User: An aspartate sits among valines, leucines and an isoleucine on the strands of the Fusarium protein SSCRP. What makes a nanobody suit that site?

Target sequence, possibly a single domain: MKFTALITSLALASSGLAAAIEKRTYDVVLYTCPVPAGQPPTPEAEMAKAYSYACIHSFGCQHSVAPVLVDREFIGDCLNCPMNIPQATDGCILVPQ

Starting nanobody: QVQLQESGGGLVQAGGSLRLSCAASGQTFGIRSMGWFRQAPGKEREFVALIIWRGDRTYYADSVQGRFTISRDNAETTVYLQMNSLKPEDTAVYYCAASELFFGRREERYAYWGQGTQVTVSS

Co-folded model of the target and the binder:
Amino acid sequence: MKFTALITSLALASSGLAAAIEKRTYDVVLYTCPVPAGQPPTPEAEMAKAYSYACIHSFGCQHSVAPVLVDREFIGDCLNCPMNIPQATDGCILVPQ
Amino acid sequence: QVQLQESGGGLVQAGGSLRLSCAASGQTFGIRSMGWFRQAPGKEREFVALIIWRGDRTYYADSVQGRFTISRDNAETTVYLQMNSLKPEDTAVYYCAASELFFGRREERYAYWGQGTQVTVSS
Repeated sequence: MKFTALITSLALASSGLAAAIEKRTYDVVLYTCPVPAGQPPTPEAEMAKAYSYACIHSFGCQHSVAPVLVDREFIGDCLNCPMNIPQATDGCILVPQ
Repeated sequence: QVQLQESGGGLVQAGGSLRLSCAASGQTFGIRSMGWFRQAPGKEREFVALIIWRGDRTYYADSVQGRFTISRDNAETTVYLQMNSLKPEDTAVYYCAASELFFGRREERYAYWGQGTQVTVSS
């Protein structure tokens, strides 16, 4: 398997310093993206592309899971995210504990 | 490494109730959600209910909304499906499933499955 951009790509940059500098990620985080009041929902296929982009490029996570529309919000998982990910970005919010 | 065991299935008259249980054992600390699916003879397995380990939020298929309630026991990795106002079309094998993801209504999001318990609703 590749040491690919999963957790290890960040860890490779700091692998010789793991004891001194530890990078941590959340294994799985849950985000929701509410549909703004009075607007129709973005089509699910289009939202899946936008959510995947947001997970990887805006939140800094390694992978995304396509979201599903439930009760006027898109819900889904982002995988292997940095510890200090944004509470909100790109119209999506982190679901609180 | 995670095993799921369903119980509580059986025969019940239309309008009746049943409560299914699913106990998870093994290395359960990574489970973030559990849910129920069902499969009637000759049909595809379909989503029934989901509870996630984030504020115990719950989600239901439209066909069972308002009649079924999913819940869990915090002390044990056990979920329950309370099925009320049962109809003959609820007849199916009910499967418990568990995931390391929080949200999913599709089978492929679930890594662990029980062997199923039969629910039969007679008219």

Advisor: That aspartate is the target's D77, and replacements in the nanobody can probe the surface around it. All structures and effects on binding here are computed by a prediction model, not measured. Numbering is sequential along each chain, with no antibody scheme. Each trial is compared with the baseline, the best design so far.

User: The first trial is E100I/F103W, in CDR3. E100 grazes the target's V28, while F103 rests on V68, V70 and I75 and makes a backbone hydrogen bond to D77.

Advisor: The pair is predicted to destabilize the complex. The variant has no reliable pose, so its contacts are unknown. Tryptophan may be too large where F103 sits, but E100I could also be responsible.

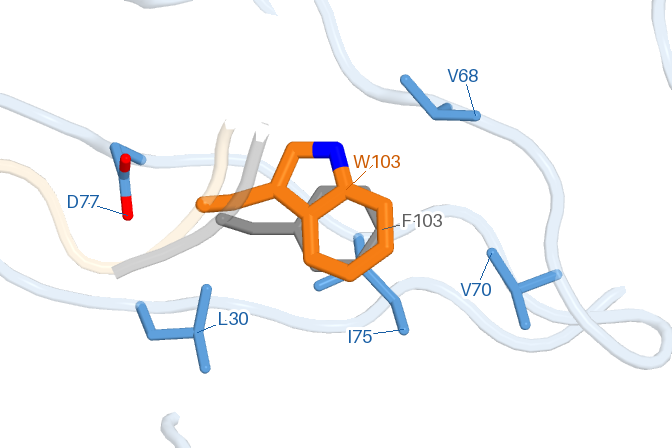
F103W near the target's V68, V70, I75 and D77, with the old side chain gray, the new one orange and target residues blue. In every panel, a dashed line is a polar contact in that particular model; some don't hold up in repeat predictions, and the text doesn't count them.

User: What about R57T/L101I? R57, in CDR2, forms a salt bridge with the target's E73 and touches V95. L101 lies against V28, V65 and D77.

Advisor: This is also predicted to destabilize the complex, with the placement uncertain. Threonine cannot form that salt bridge, and isoleucine branches closer to the backbone than leucine. Either could matter.

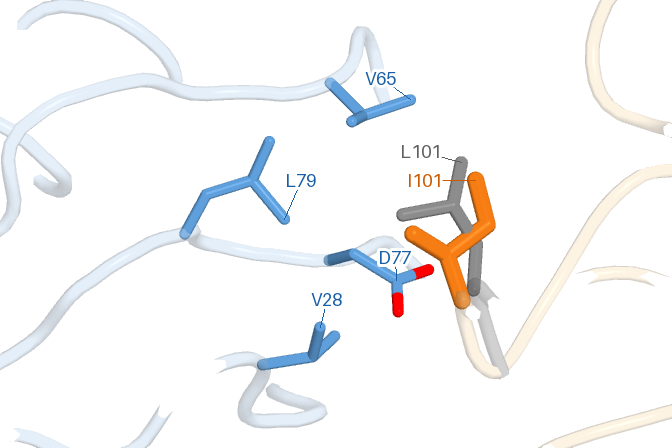
L101I beside the target's V28, V65, D77 and L79.

User: Next is R32Y/R54M/F103M, again changing F103. R32, in CDR1, touches the target's V28. R54 contacts L30 and V95 through Q97, hydrogen bonding to the backbone of V95 and P96.

Advisor: Destabilization is predicted, and no trustworthy pose emerges. Methionine lacks both arginine's hydrogen bond donors and phenylalanine's flat ring, which may cost contacts in two places.

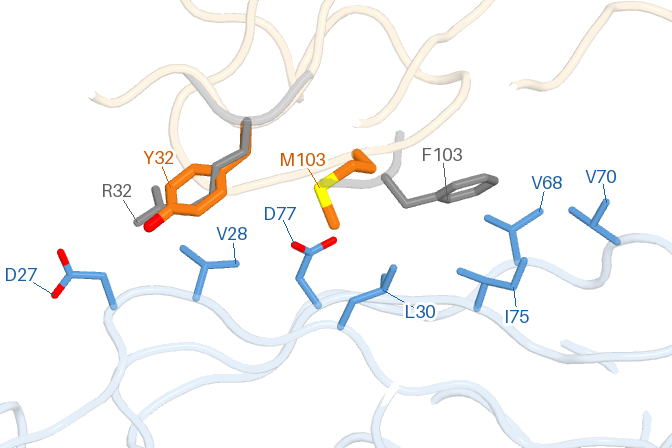
F103M and R32Y with the target's V28, L30, V68, V70 and I75.

User: And F102V/F103H? Like its neighbor, F102 makes a backbone hydrogen bond to the target's D77, and it covers V28, V29 and L30.

Advisor: The complex is predicted to be less stable, its arrangement unresolved. A smaller side chain followed by a more polar one probably covers these hydrophobic strands less well.

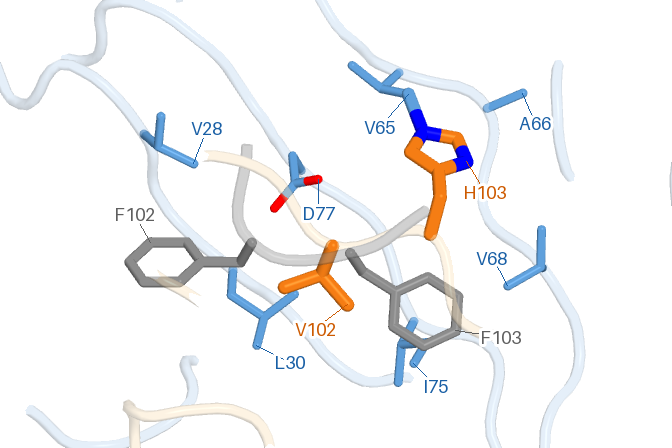
F102V and F103H near the target's V28, L30, V68, I75 and D77.

User: How does R32P/R57N/E100D fare? The outgoing arginine and glutamate at 32 and 100 meet the target's V28, and R57 pairs with E73.

Advisor: It is predicted to destabilize the complex, with no dependable contacts to inspect. Asparagine gives up the charge pairing, and proline may distort CDR1.

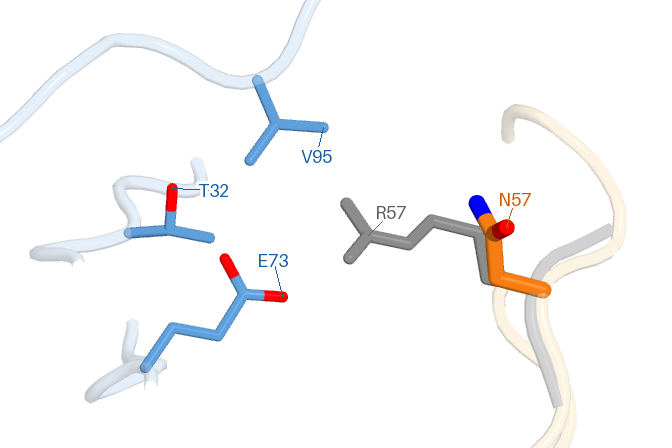
R57N near the target's T32, E73 and V95.

User: Consider I52L/Y59H, in CDR2. I52 only brushes the target's L30, while Y59 leans on V70 and I75.

Advisor: The prediction is a destabilized complex of uncertain geometry. Histidine may be too polar for those two hydrophobic partners, though its effect cannot be separated from that of I52L.

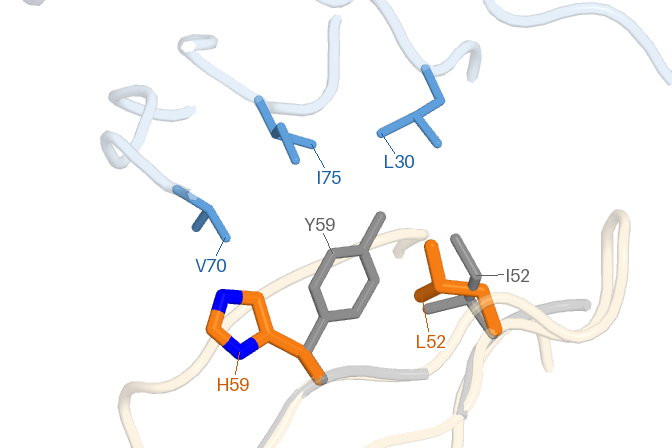
Y59H and I52L with the target's L30, V70 and I75.

User: What of R32E/F102W? Both original residues touch the target's V28, and F102 extends to L30.

Advisor: Together they are predicted to destabilize the complex, and the pose is doubtful. Glutamate puts a negative charge by a valine, while tryptophan may need more room than the strand allows.

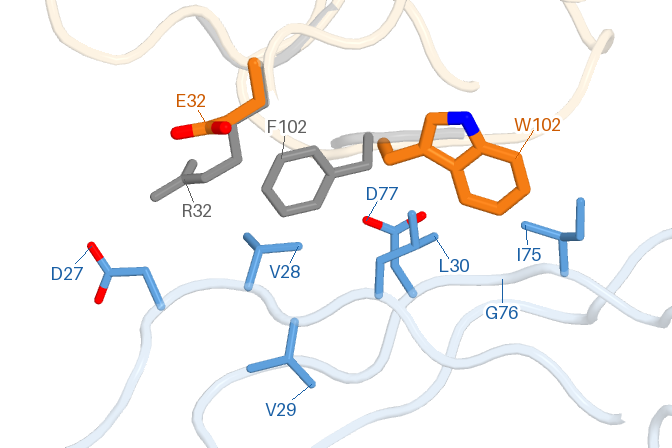
F102W and R32E near the target's D27, V28, L30 and D77.

User: L101I/F102G changes adjacent residues that both contact the target's V28 and D77.

Advisor: Predicted stability falls, and the nanobody finds no convincing position. Glycine removes the ring and loosens the backbone, plausibly the larger disturbance, although L101I appears in another unfavorable pair too.

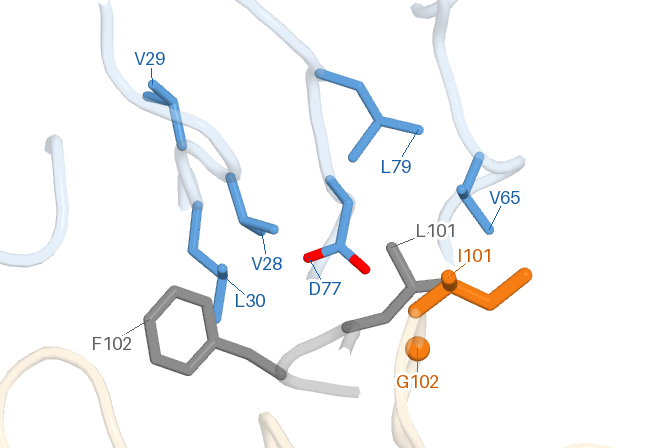
L101I and F102G beside the target's V28, L30, V65 and D77.

User: Suppose three aromatics grow, in Y59W/F102W/F103Y. The present rings cover the target's V28 through L30, V68, V70 and I75.

Advisor: The set is predicted to destabilize the complex. With no credible pose, crowding is only a guess, but keeping these positions aromatic does not seem sufficient.

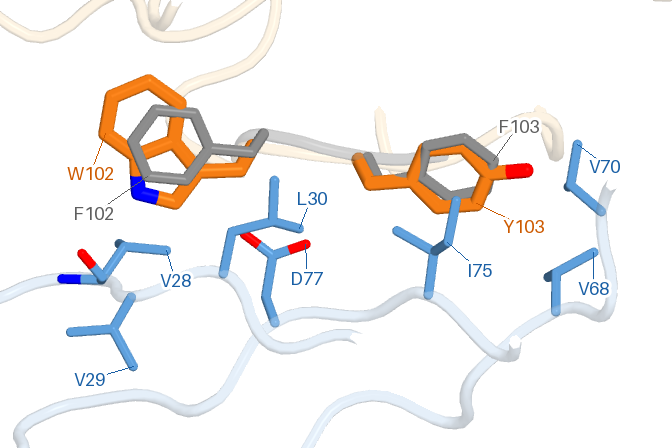
F103Y and F102W with the target's V28, L30, V68, V70 and I75.

User: And R32W/F102R, which trades the places of a charge and a ring over the target's V28?

Advisor: A less stable complex is predicted, without a settled binding mode. Arginine at 102 would bring a charge onto valines and a leucine, where burying it is likely to be costly.

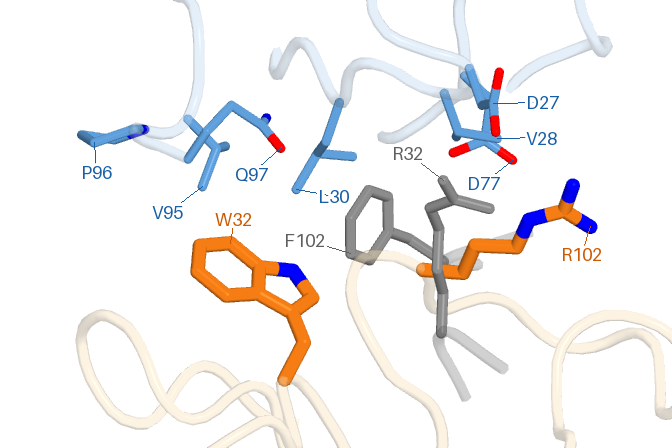
F102R and R32W near the target's V28, L30, D77 and V95.

User: R32Y/F103I replaces the arginine on the target's V28 and the ring on V68, V70 and I75.

Advisor: This combination is predicted to destabilize the complex, and its contacts cannot be trusted. Isoleucine keeps the hydrophobic character, so shape may matter in this pose, or the tyrosine may be at fault.

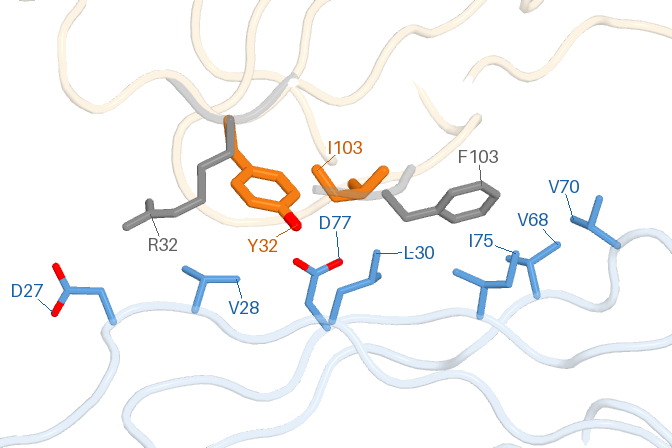
F103I and R32Y beside the target's V28, L30, V68, V70 and I75.

User: What happens with L101E/F103N? Both old residues touch the target's valines and D77.

Advisor: The model predicts destabilization and leaves the pose in doubt. Both new side chains are polar on a largely hydrophobic surface, and glutamate could also repel D77.

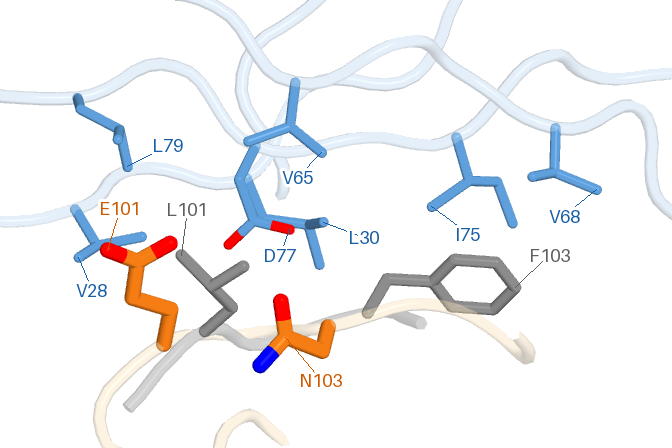
F103N and L101E near the target's V65, V68, I75 and D77.

User: Then R32S/L101Y? The old residues share the target's V28, and L101 also reaches V65 and D77.

Advisor: It is predicted to destabilize the complex, with no firm placement. Serine offers little to a valine, and tyrosine may not fit the leucine's space.

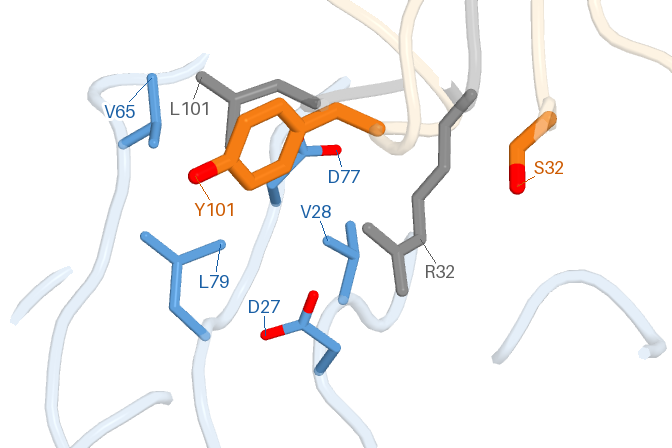
L101Y and R32S with the target's V28, V65, D77 and L79.

User: How about R32K/F102P? R32 meets the target's V28, and F102 has the backbone bond to D77.

Advisor: Here the complex is predicted to lose stability, and the pose is unreliable. Lysine is a mild change, but proline removes both the ring and the backbone NH, so it is the likelier cause.

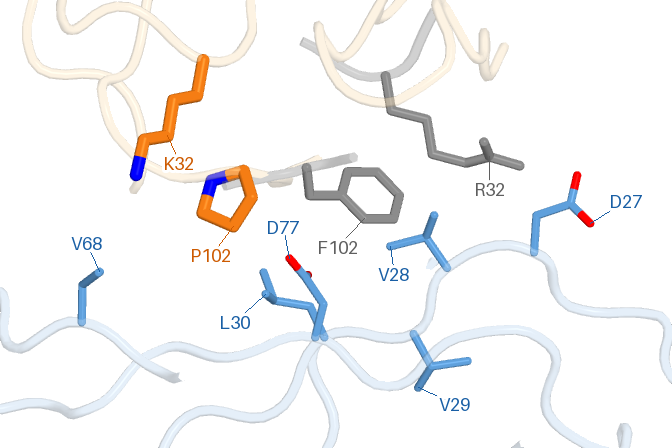
F102P and R32K near the target's V28, L30 and D77.

User: Take R32I/Y59F/R105K. R32 touches the target's V28, Y59 sits on V70 and I75, and R105 just skims V70.

Advisor: This is predicted to stabilize the complex greatly, and it becomes the baseline. The pose shifts. I32 contacts the target's V28 and L30, F59 adds D71 to V70 and I75, and K105 lightly meets V70 and D71.

The nanobody's F102 leaves V28 and V29 and gains V68 and V70, previously covered by F103. I52 settles against L30, while R54 stops packing against V95. Removing a charge at 32 and a hydroxyl at 59 plausibly suits the hydrophobic strands, but no single replacement can take the credit.

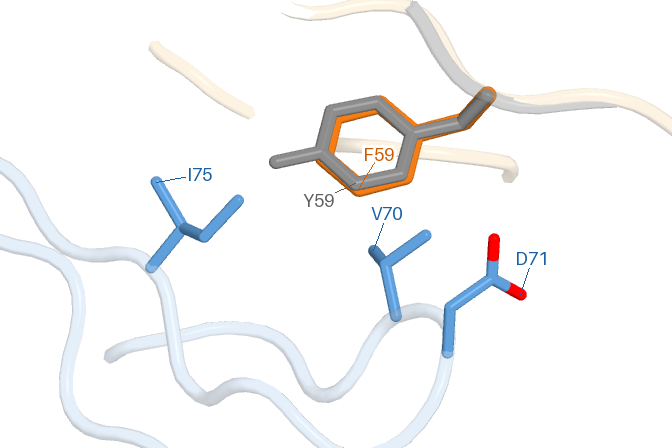
Y59F beside the target's V70, D71 and I75.

User: From that baseline, what does F103A/E107A do? F103 now only grazes the target's V68, and E107 has no consistent contact.

Advisor: It is predicted to stabilize the complex and is carried forward. A103 still grazes V68, A107 has no regular partner, and the nanobody's K105 now rests on V70. The ring at 103 appears dispensable in the shifted pose. Removing a glutamate may also help near an acidic site.

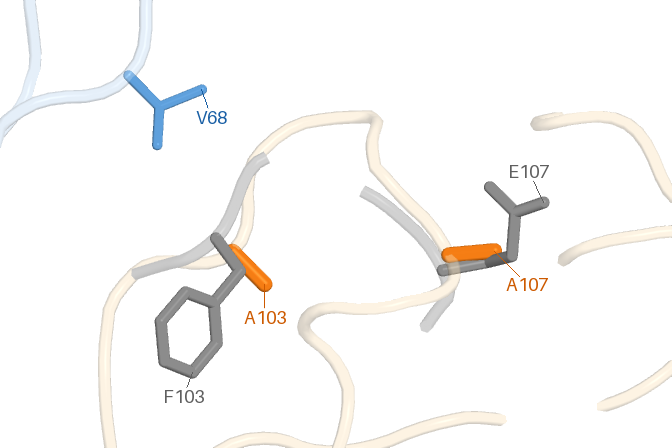
F103A and E107A with the target's V68.

User: Next comes D56G/E100T. D56 has no lasting contact with the target, and E100 brushes V28.

Advisor: The pair is predicted to stabilize the complex further, so both replacements join the baseline. G56 makes no steady contact and T100 still only brushes V28, so contacts do not explain the gain. Losing two negative charges may ease the approach to the target's acidic residues, or the loops may adopt their shapes more readily.

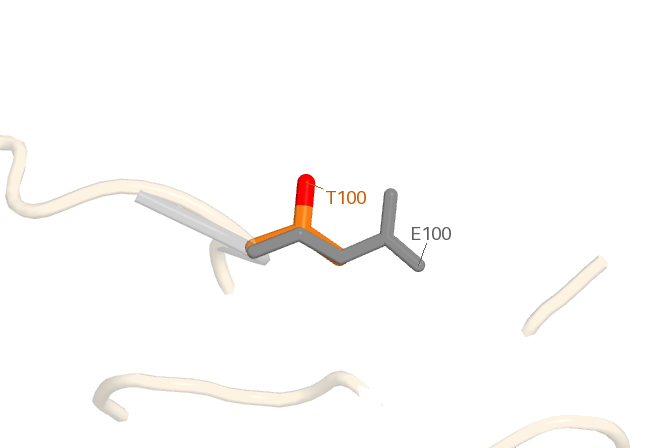
E100T, with no target residue near enough to be drawn.

User: What about I52M/R109I? I52 lies against the target's L30, and R109 against V68.

Advisor: This is predicted to destabilize the complex sharply, and the baseline stays. M52 contacts I75 and V95 instead of L30, and I109 has no stable contact. The nanobody's F102 also loses L30, K105 loses V70, and R106 loses V68. The longer methionine may displace CDR3, or isoleucine may be too short to stand in for arginine.

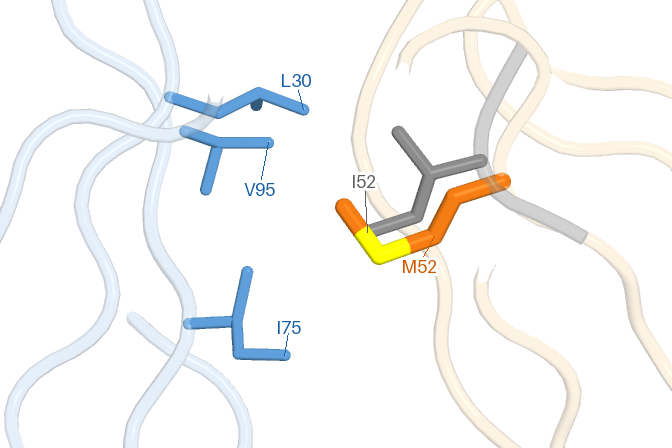
I52M near the target's L30, I75 and V95.

User: And R57H/F59S? R57 has its salt bridge with the target's E73, and F59 covers V70, D71 and I75.

Advisor: A large destabilization is predicted, so neither is kept. H57 makes only faint contact with E73 and I75, while S59 hydrogen bonds to D71 but no longer covers the hydrophobic pair. The nanobody's I52 gains I75, yet K105 and R106 again lose their packing on V70 and V68. One new hydrogen bond apparently cannot make up for a salt bridge and a ring.

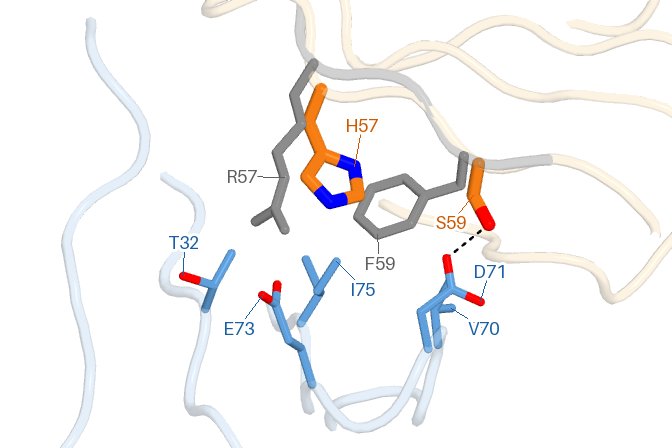
F59S and R57H with the target's V70, D71, E73 and I75.

User: Which design is best overall, and what does this target want?

Advisor: The best carries R32I/D56G/Y59F/E100T/F103A/R105K/E107A. It is predicted to form a far more stable complex than the start, and its interface is modelled with confidence.

Final nanobody: QVQLQESGGGLVQAGGSLRLSCAASGQTFGIISMGWFRQAPGKEREFVALIIWRGGRTFYADSVQGRFTISRDNAETTVYLQMNSLKPEDTAVYYCAASTLFAGKRAERYAYWGQGTQVTVSS

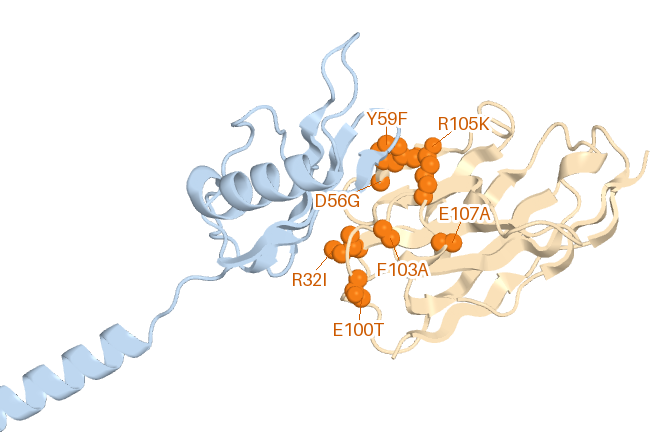
The whole final complex, with the target pale blue, the nanobody pale orange and side chains that differ from the start as orange spheres.

The predictions favor hydrophobic side chains of the right size over the target's strands. The nanobody's F102 is central, covering L30, V68, V70 and I75 while its backbone bonds to D77. I32 covers V28 and L30, I52 supports it on L30, L101 meets V65 and D77, and F59 spans V70, D71 and I75.

Around that core they favor long, positive side chains. The nanobody's R57, K105 and R106 form salt bridges with the target's E73, D71 and E44, respectively. R54 hydrogen bonds to Q97 and the backbone of V28, and R109 lies on V68. Small neutral residues suit nanobody positions 56, 100, 103 and 107 in this pose.

The predictions argue against replacing L101 or F102, putting serine or histidine at 59, shortening R57, or changing I52 and R109 together. They also lean against spare acidic residues in the loops. Since every replacement comes with others, these preferences are inferences from combinations.